A nanobody against ERF1 domain 2 from Leptospira

A glutamate projects from a helix at the heart of this binding site, with histidines nearby and a valine almost a turn further on. The target is ERF1 domain 2 from Leptospira, and the binder is a 114-residue nanobody. Every structure and outcome described here is computed, and none is measured.

Target sequence: MSQSIIWIDKTQAKEFVLSKDHTSSSIILHQAKPERHDNHLDRIDDIRSEDLKHFFEDIVSRLTHVENILLAGPGIAKTLFKNHLEDHHSNLAKKIVAEITTDHPTDPEIITLGKKYFETHRVKH

Starting nanobody: QVQLVESGGGLVQVGGSLRLSCVVSGSIFSQNAIGWYRQAPGKRREMVADIYRSGDTDYAGSVKGRFTISRDNAKKTSYLQMNNVKPEDTGVYYCRLSGIGGYWGQGTQVTVSS

Co-folded model of the target and the binder:
């Protein structure tokens, strides 16, 4: 029943739930930076991959009862999130309807984008 | 508040087995990924195993085939079964629950002796 737009960049994600029975709501997630703890900087790419996994799983932990997901954002983070879902959460991945590249909109602009998309791309029977 | 408590650490002989537990309170648990991490003195904390809410698992190469992660959502508990332990498995083991930057336990010491 619910449709979500998720705005995501490399540091944060915002989910707005657009349901039939009420106005949109928002959940704001911030990427937590894991403590960088070493005396040397080997395996930098592994550290960044672990940080992204943690960020994406924080988003996933909040995705309950979602039926359709619109991904939006200014860069590659939305595609990386989609790939993560395809790898570890295939049922959620099947709910992604599109990815939209946008600049850094305000919260109301994100909500409007999501509402317009789902209005114009609704499945009718 | 979300709290994670690890237990089951201790001294174990090379080639032996040990089972760690992570009990979580203050969360739904079933919507979250759980990870086990370890840190030896002078080394960075490293991933050991993850279990996703889907049930999918990942393992560090150094423990694959020897360690098994599991979860019991009814008990809000994750287990790490450590078999055929080696000296390099020595360290403080932490569990992590996903959500709002992640939640960590205080750790449990595992010491592998010959």
């Amino acid at each position: 029943m619910s449709q979500s737009i998720i705005w995501i960049d490399k540091t944060q994600a915002k989910e707005f739930v657009l349901s039939k029975d009420h106005t949109s709501s928002s959940i704001i997630l911030h990427q937590a930076k894991p403590e960088r703890h070493d005396n040397h900087l080997d395996r930098i790419d592994d550290i960044r991959s672990e940080d992204l996994k943690h960020f994406f799983e924080d988003i996933v932990s909040r995705l309950t009862h979602v039926e359709n997901i619109l991904l939006a954002g200014p860069g590659i983070a939305k595609t990386l999130f989609k790939n993560h879902l395809e790898d570890h959460h295939s049922n959620l991945a099947k709910k992604i309807v599109a990815e939209i590249t946008t600049d850094h909109p305000t919260d109301p602009e994100i909500i409007t984008l999501g509402k317009k998309y789902f209005e114009t791309h609704r499945v009718k029977h | 508040q979300v709290q994670l408590v690890e237990s089951g650490g201790g001294l174990v002989q090379v080639g032996g087995s040990l089972r760690l537990s992570c009990v979580v309170s203050g969360s739904i648990f079933s919507q979250n990924a759980i990870g086990w991490y370890r840190q030896a003195p002078g080394k960075r904390r490293e991933m050991v195993a993850d279990i996703y809410r889907s049930g999918d698992t990942d393992y560090a190469g150094s423990v694959k085939g020897r360690f098994t992660i599991s979860r019991d959502n009814a008990k809000k508990t994750s287990y790490l079964q450590m078999n055929n332990v080696k000296p390099e498995d020595t360290g403080v083991y932490y569990c992590r629950l996903s959500g709002i930057g992640g939640y960590w336990g205080q750790g449990t010491q595992v010491t592998v002796s010959s």

Residues are numbered sequentially along each chain, with no antibody numbering scheme. That glutamate is the target's Glu57. All mutations are in the nanobody, and each mutant is built on and compared with the template, meaning the best design so far.

What happens with Tyr52Gln and Ser98Arg? The result is a large predicted loss. In the template, Tyr52 of CDR2 lies against the target's Glu57, His88 and His89, while Ser98 of CDR3 also touches Glu57. The mutant has no reliable placement on the target, so its new contacts are unknown. Glutamine lacks the broad ring, and arginine may be too long despite its complementary charge.

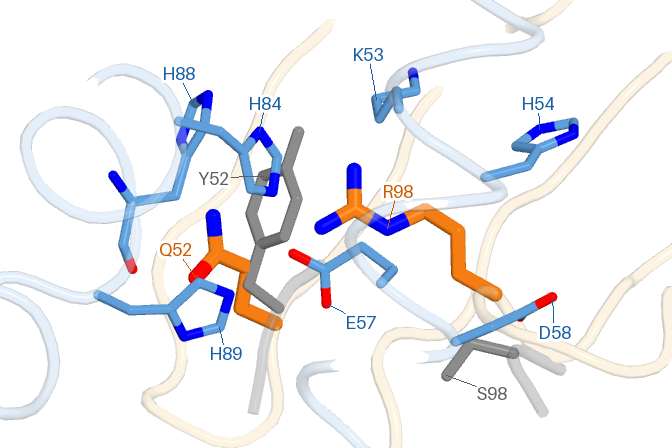
Tyr52Gln and Ser98Arg are overlaid on the template's pose near target Glu57, His88 and His89, with old side chains gray, new ones orange and target residues blue. In every panel, a dashed line is a polar contact in that particular model; the text goes by what most predictions agree on, which may be fewer bonds.

How do Asn32Gly, Arg53Met and Arg96Gly fare? They are predicted to impair binding severely, leaving no dependable pose. Arg53 of CDR2 normally rests on the target's Val60 and hydrogen-bonds to the backbone of Val60 and Leu63, which methionine's side chain cannot do. The glycines remove CDR3 Arg96's packing against target His54 and CDR1 Asn32's faint touch on target Ser61.

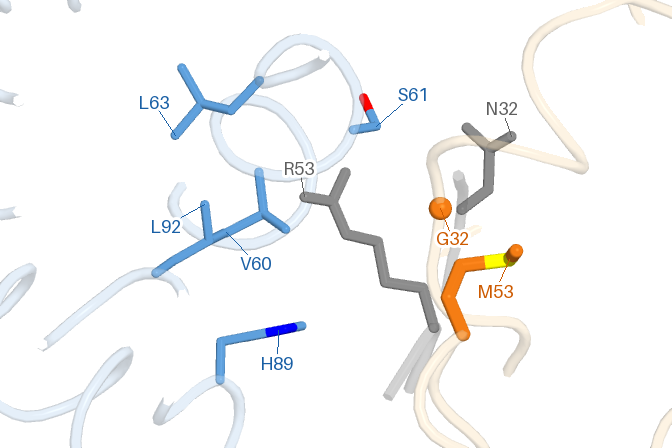
Arg53Met and Asn32Gly are overlaid on the template's pose beside target Val60, Ser61 and Leu63.

What do Arg53Val and Gly99Tyr do? The modelled interaction gets much weaker. Valine has neither arginine's reach nor its hydrogen-bond donors. Gly99 of CDR3 bonds through its backbone to the target's Asp58, a close approach that a tyrosine ring might obstruct. Without a trustworthy pose, both explanations remain inferences.

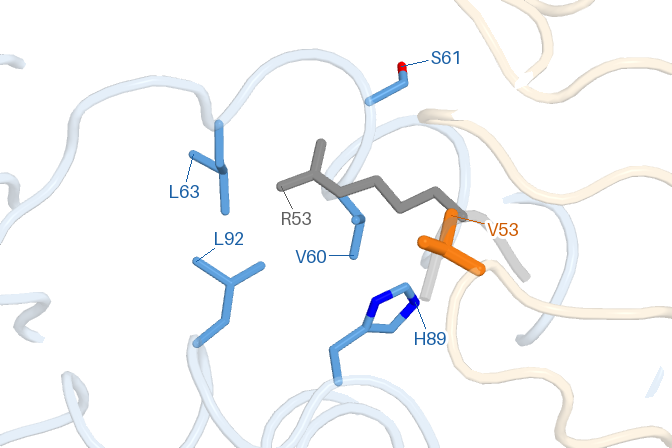
Arg53Val is shown with target Val60, Ser61 and Leu63.

What is the effect of Ser98Asn with Gly102Ala? The predicted effect is strongly negative. In the template, Ser98 sits against target Glu57 and Gly102 only grazes target Asp58. Both replacements add little bulk, yet the mutant finds no convincing pose. CDR3 may have little room or may need glycine's flexibility, but the contacts do not settle this.

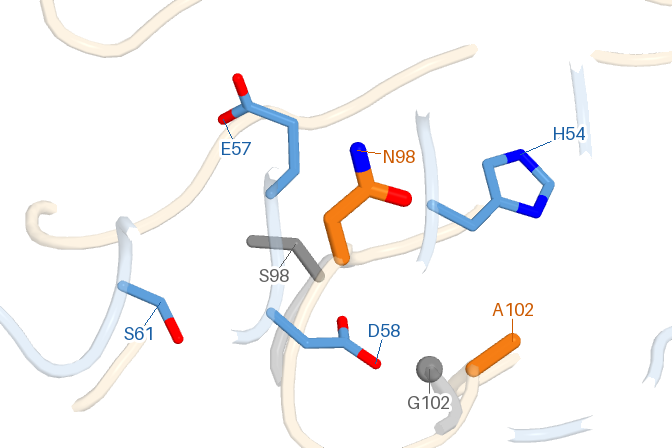
Ser98Asn and Gly102Ala are overlaid on the template's pose near target Glu57 and Asp58.

What follows from Asp50Tyr, Arg53Thr and Gly101His? This combination is predicted to be very damaging, and its placement is uncertain. Asp50 of CDR2 lies near the like-charged target Glu50 but forms a salt bridge with target Lys53, so tyrosine removes an attraction along with a possible repulsion. Threonine is probably too short to replace Arg53's bonds, and histidine may disturb Gly101's backbone hydrogen bond to target Asp58.

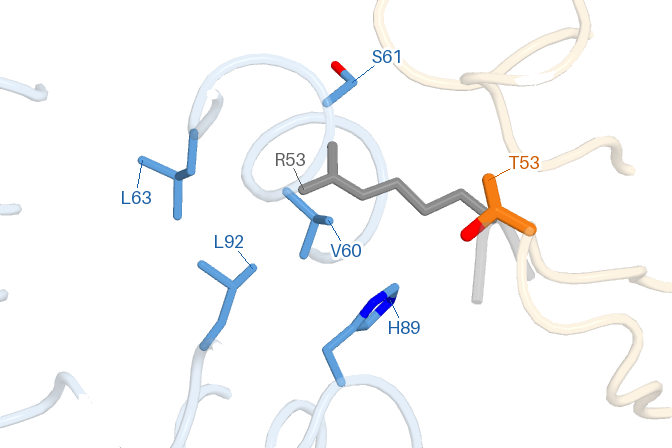
Arg53Thr appears beside target Val60, Leu63 and His89.

How does the nanobody respond to Gln31Ser, Ala33Asn and Arg96Val? A large predicted loss follows. In CDR1 of the template, Gln31 leans on target Thr64 and Ala33 on target Glu57, while Arg96 meets target His54. Shortening positions 31 and 96 could open gaps, and enlarging position 33 could crowd the glutamate. No credible pose emerges to distinguish these possibilities.

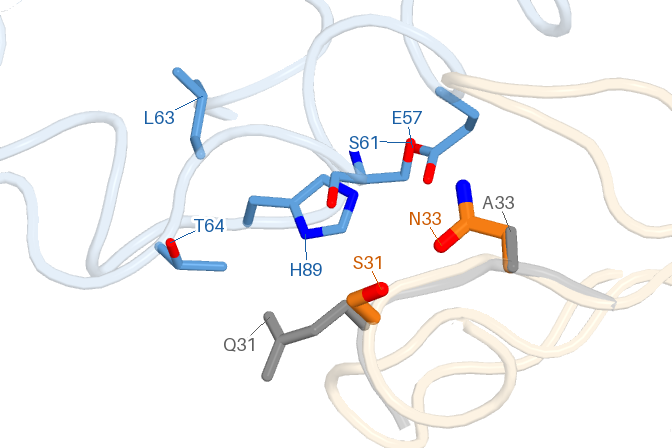
Ala33Asn and Gln31Ser are overlaid on the template's pose near target Glu57 and Thr64.

What about Ser98Lys and Gly102Ser? The modelled interaction weakens sharply, with no settled pose. Lysine could in principle pair with target Glu57, but it must fit where a small serine sat. A positive charge here has now twice accompanied a predicted loss, although this time the side chain added at Gly102, beside target Asp58, could equally be responsible.

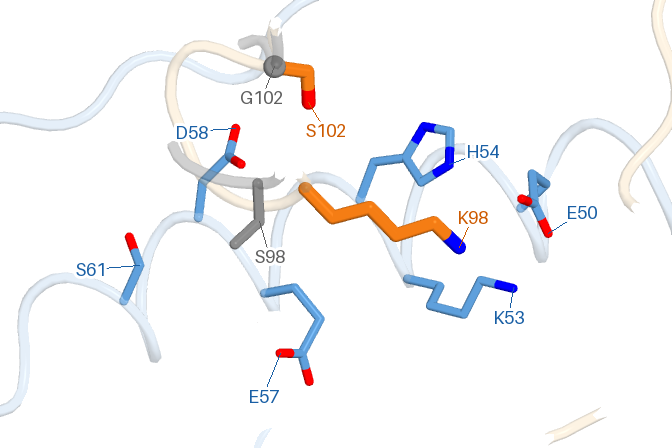
Ser98Lys and Gly102Ser are overlaid on the template's pose with target His54, Glu57 and Asp58.

What comes of Asp50Ser, Ser54Gly and Ser98Val? Together they are predicted to impair binding greatly. They remove the salt bridge to target Lys53 and CDR2 Ser54's hydrogen bond to the backbone of target His88, and they replace a hydroxyl beside target Glu57 with a branched, nonpolar group. The mutant cannot be placed with confidence, and no single mutation can be blamed.

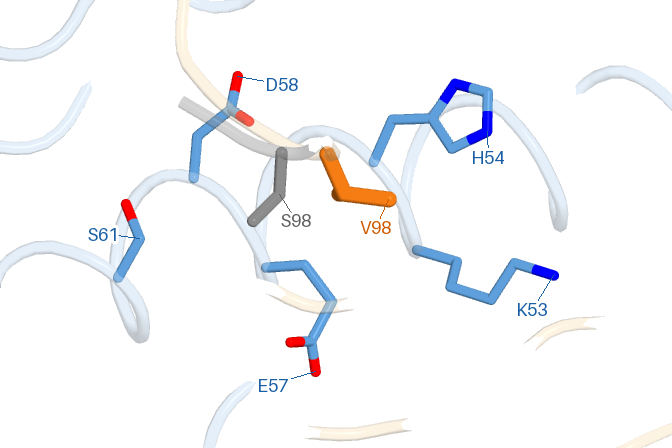
Ser98Val is shown among target His54, Glu57 and Asp58.

Where do Tyr52Gln, Ser98Tyr and Gly101Ile lead? The predicted effect is heavily negative. The ring that covered the target's Glu57, His88 and His89 is gone, and two bulky side chains enter CDR3 where it approaches target Glu57 and Asp58. Lost packing and crowding are both plausible, though there is no firm pose to inspect.

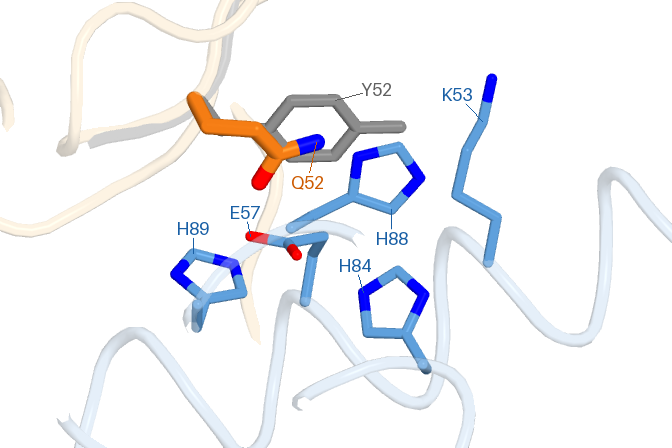
Tyr52Gln is overlaid on the template's pose near target Glu57, His88 and His89.

What happens with Ser54Gly and Asp58Ser, both in CDR2? They bring a clear predicted gain, and this mutant becomes the template. Gly54 gives up the hydrogen bond to target His88's backbone and makes no lasting contact. The nanobody's Ser58 just brushes His88, as its aspartate did. These contacts do not explain the gain; glycine may ease the loop's turn, or shedding a negative charge may help. Ser54's bond appears dispensable, which suggests that the earlier loss involving Ser54Gly owed more to Asp50Ser or Ser98Val.

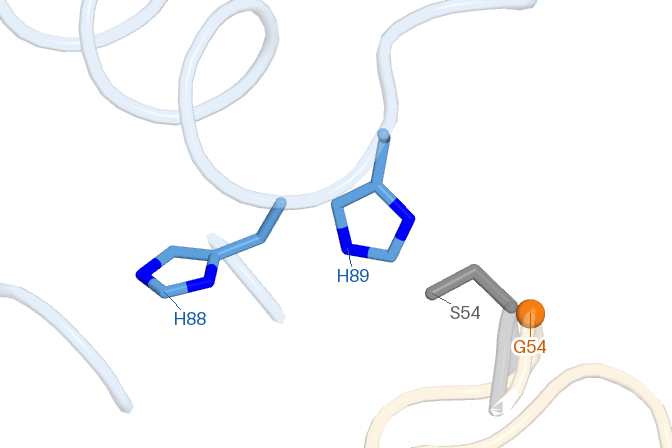
Ser54Gly is shown beside target His88 and His89.

How do Gln31Asn, Asn32Ser and Ile100Arg fare? They are predicted to improve binding, and all three pass into the template. Asn31 keeps the contact with target Thr64 and adds target Ser61, so the shorter amide may fit this polar edge better. Ser32, like the asparagine before it, scarcely reaches Ser61. In CDR3, Ile100 only skimmed the target's Asp58 and Arg62, whereas Arg100 puts a positive charge near Arg62, which would ordinarily be unfavorable. Asn31 offers the most visible explanation, but its contribution is not isolated.

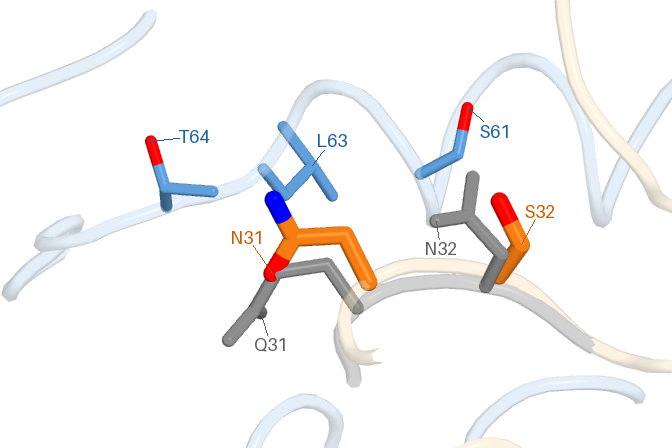
Gln31Asn and Asn32Ser are shown with target Ser61, Leu63 and Thr64.

What do Tyr52Asp and Arg53Tyr do? The pair is predicted to be highly damaging, and no reliable pose remains. Aspartate puts a negative charge where the ring lay against target Glu57. A tyrosine one position along is unlikely to restore that packing or to reproduce arginine's bonds to the backbone of target Val60 and Leu63.

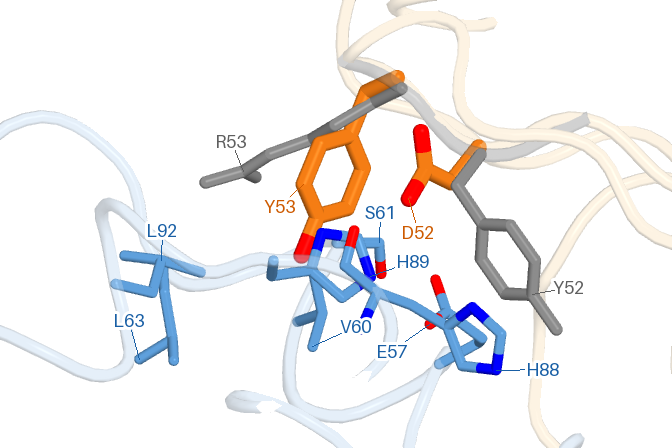
Arg53Tyr and Tyr52Asp are overlaid on the template's pose near target Glu57, Val60, Leu63 and His88.

What is the effect of Asn31Tyr with Tyr52His? The modelled interaction becomes far weaker. Tyrosine may be too large for Asn31's place against target Ser61 and Thr64. Histidine keeps a ring at position 52, but a smaller, more polar one that may cover target Glu57, His88 and His89 less well. The pose is too uncertain to confirm either idea.

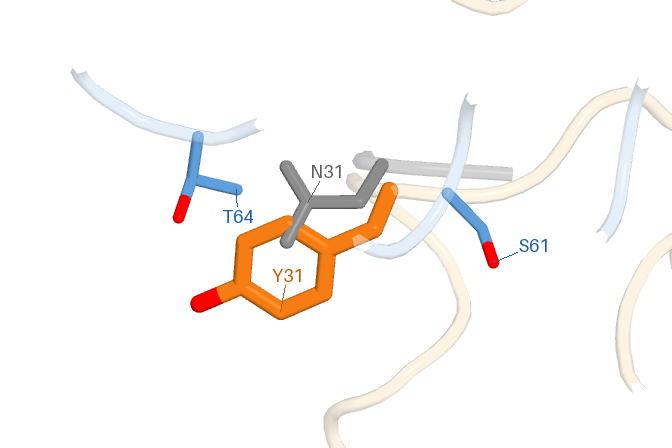
Asn31Tyr is overlaid on the template's pose beside target Ser61 and Thr64.

What follows from Arg53Gly and Gly101Pro? The outcome is a large predicted loss, with the nanobody shifting on the target. Gly53 loses arginine's hold on target Val60 and Leu63 and merely grazes target His89. Pro101, which has no backbone NH to donate, loses the bond to target Asp58 and makes no steady contact. Framework Tyr37 stops packing against target Glu50. Elsewhere, the nanobody's Arg44 gains packing and a salt bridge with target Asp38, and its Trp104 meets target Glu35, but these contacts apparently do not compensate.

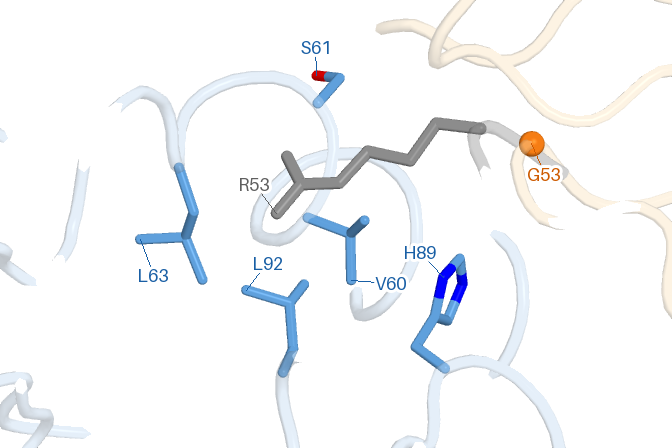
Arg53Gly is shown with target Val60, Leu63 and His89.

How does the nanobody respond to Arg53Leu and Arg100Tyr? Predicted binding is badly impaired, and the placement becomes unreliable. Leucine could suit the nonpolar target Val60, but its side chain cannot hydrogen-bond to the backbone there. Tyrosine at 100 removes the like-charge pairing with target Arg62, yet any relief is evidently outweighed, perhaps by the loss of Arg53 or by the ring's own bulk.

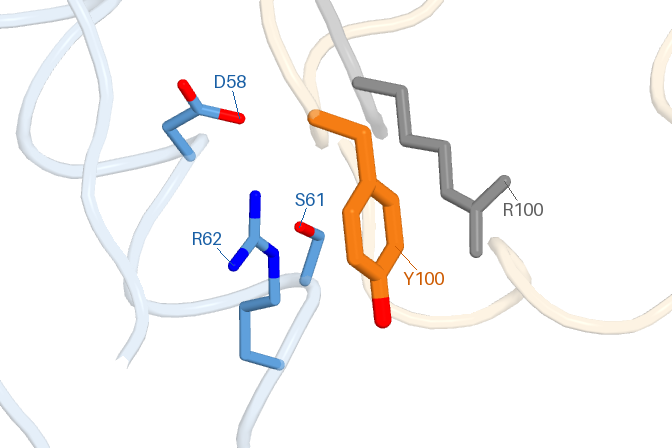
Arg100Tyr appears near target Asp58, Ser61 and Arg62.

What comes of Tyr52Asp and Arg53Lys? The predicted effect is strongly negative, with no dependable pose. Lysine retains the charge but lacks arginine's flat, branched array of donors for the backbone of target Val60 and Leu63. Aspartate again replaces the ring beside target Glu57 and could account for the loss alone, so lysine's own effect is unresolved.

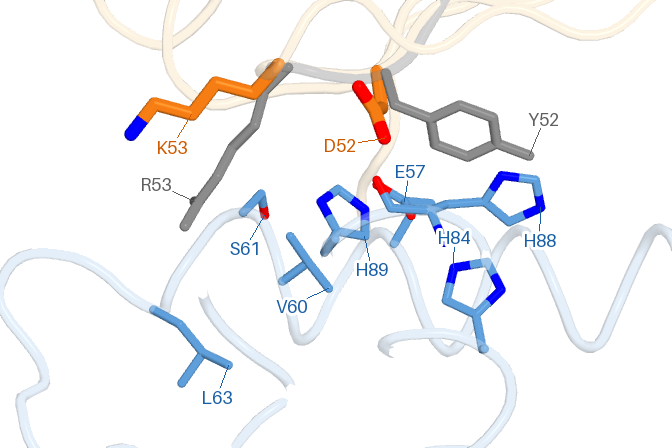
Arg53Lys and Tyr52Asp are overlaid on the template's pose near target Glu57, Val60, Leu63 and His88.

The best design overall carries Gln31Asn, Asn32Ser, Ser54Gly, Asp58Ser and Ile100Arg. It shows a large predicted gain over the starting nanobody, and its interface is modelled with confidence.

Final nanobody: QVQLVESGGGLVQVGGSLRLSCVVSGSIFSNSAIGWYRQAPGKRREMVADIYRGGDTSYAGSVKGRFTISRDNAKKTSYLQMNNVKPEDTGVYYCRLSGRGGYWGQGTQVTVSS

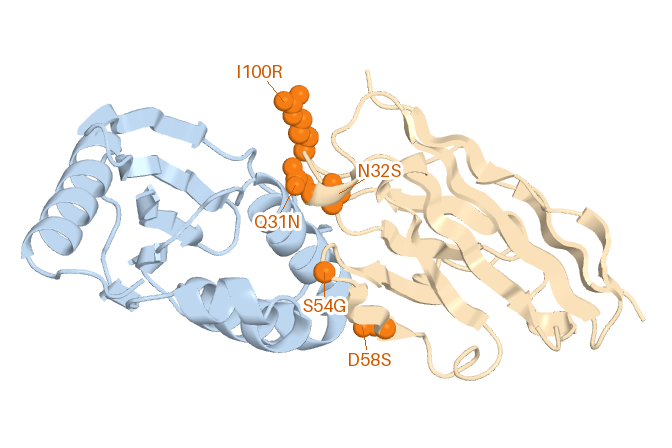
The whole final complex is shown with the target pale blue, the nanobody pale orange and the side chains that differ from the start as orange spheres.

What does this target want from a binder? The predictions favor a broad aromatic ring, Tyr52, across the target's Glu57, His88 and His89, and a long hydrogen-bond donor, Arg53, at the backbone of target Val60 and Leu63. They favor small residues, Ala33 and Ser98, against target Glu57, and glycines at 99 and 101 whose backbones bond to target Asp58, with Gly102 alongside. Around this core, Asp50 pairs with target Lys53, Arg96 rests on target His54, Tyr37 hydrogen-bonds to target Glu50 and His54, and Asp56 hydrogen-bonds to target His88.

The predicted gains come at the margins, with a compact amide at 31 against target Ser61 and Thr64, small residues at nanobody positions 32, 54 and 58, and an arginine at 100 that is at least tolerated. The predictions argue against replacing Tyr52 or Arg53, stripping away Asp50 or Arg96, and enlarging Ser98 or the CDR3 glycines, even to add a complementary charge. Because every mutant combines several mutations, these preferences are inferred from recurring patterns and not from any position tested alone.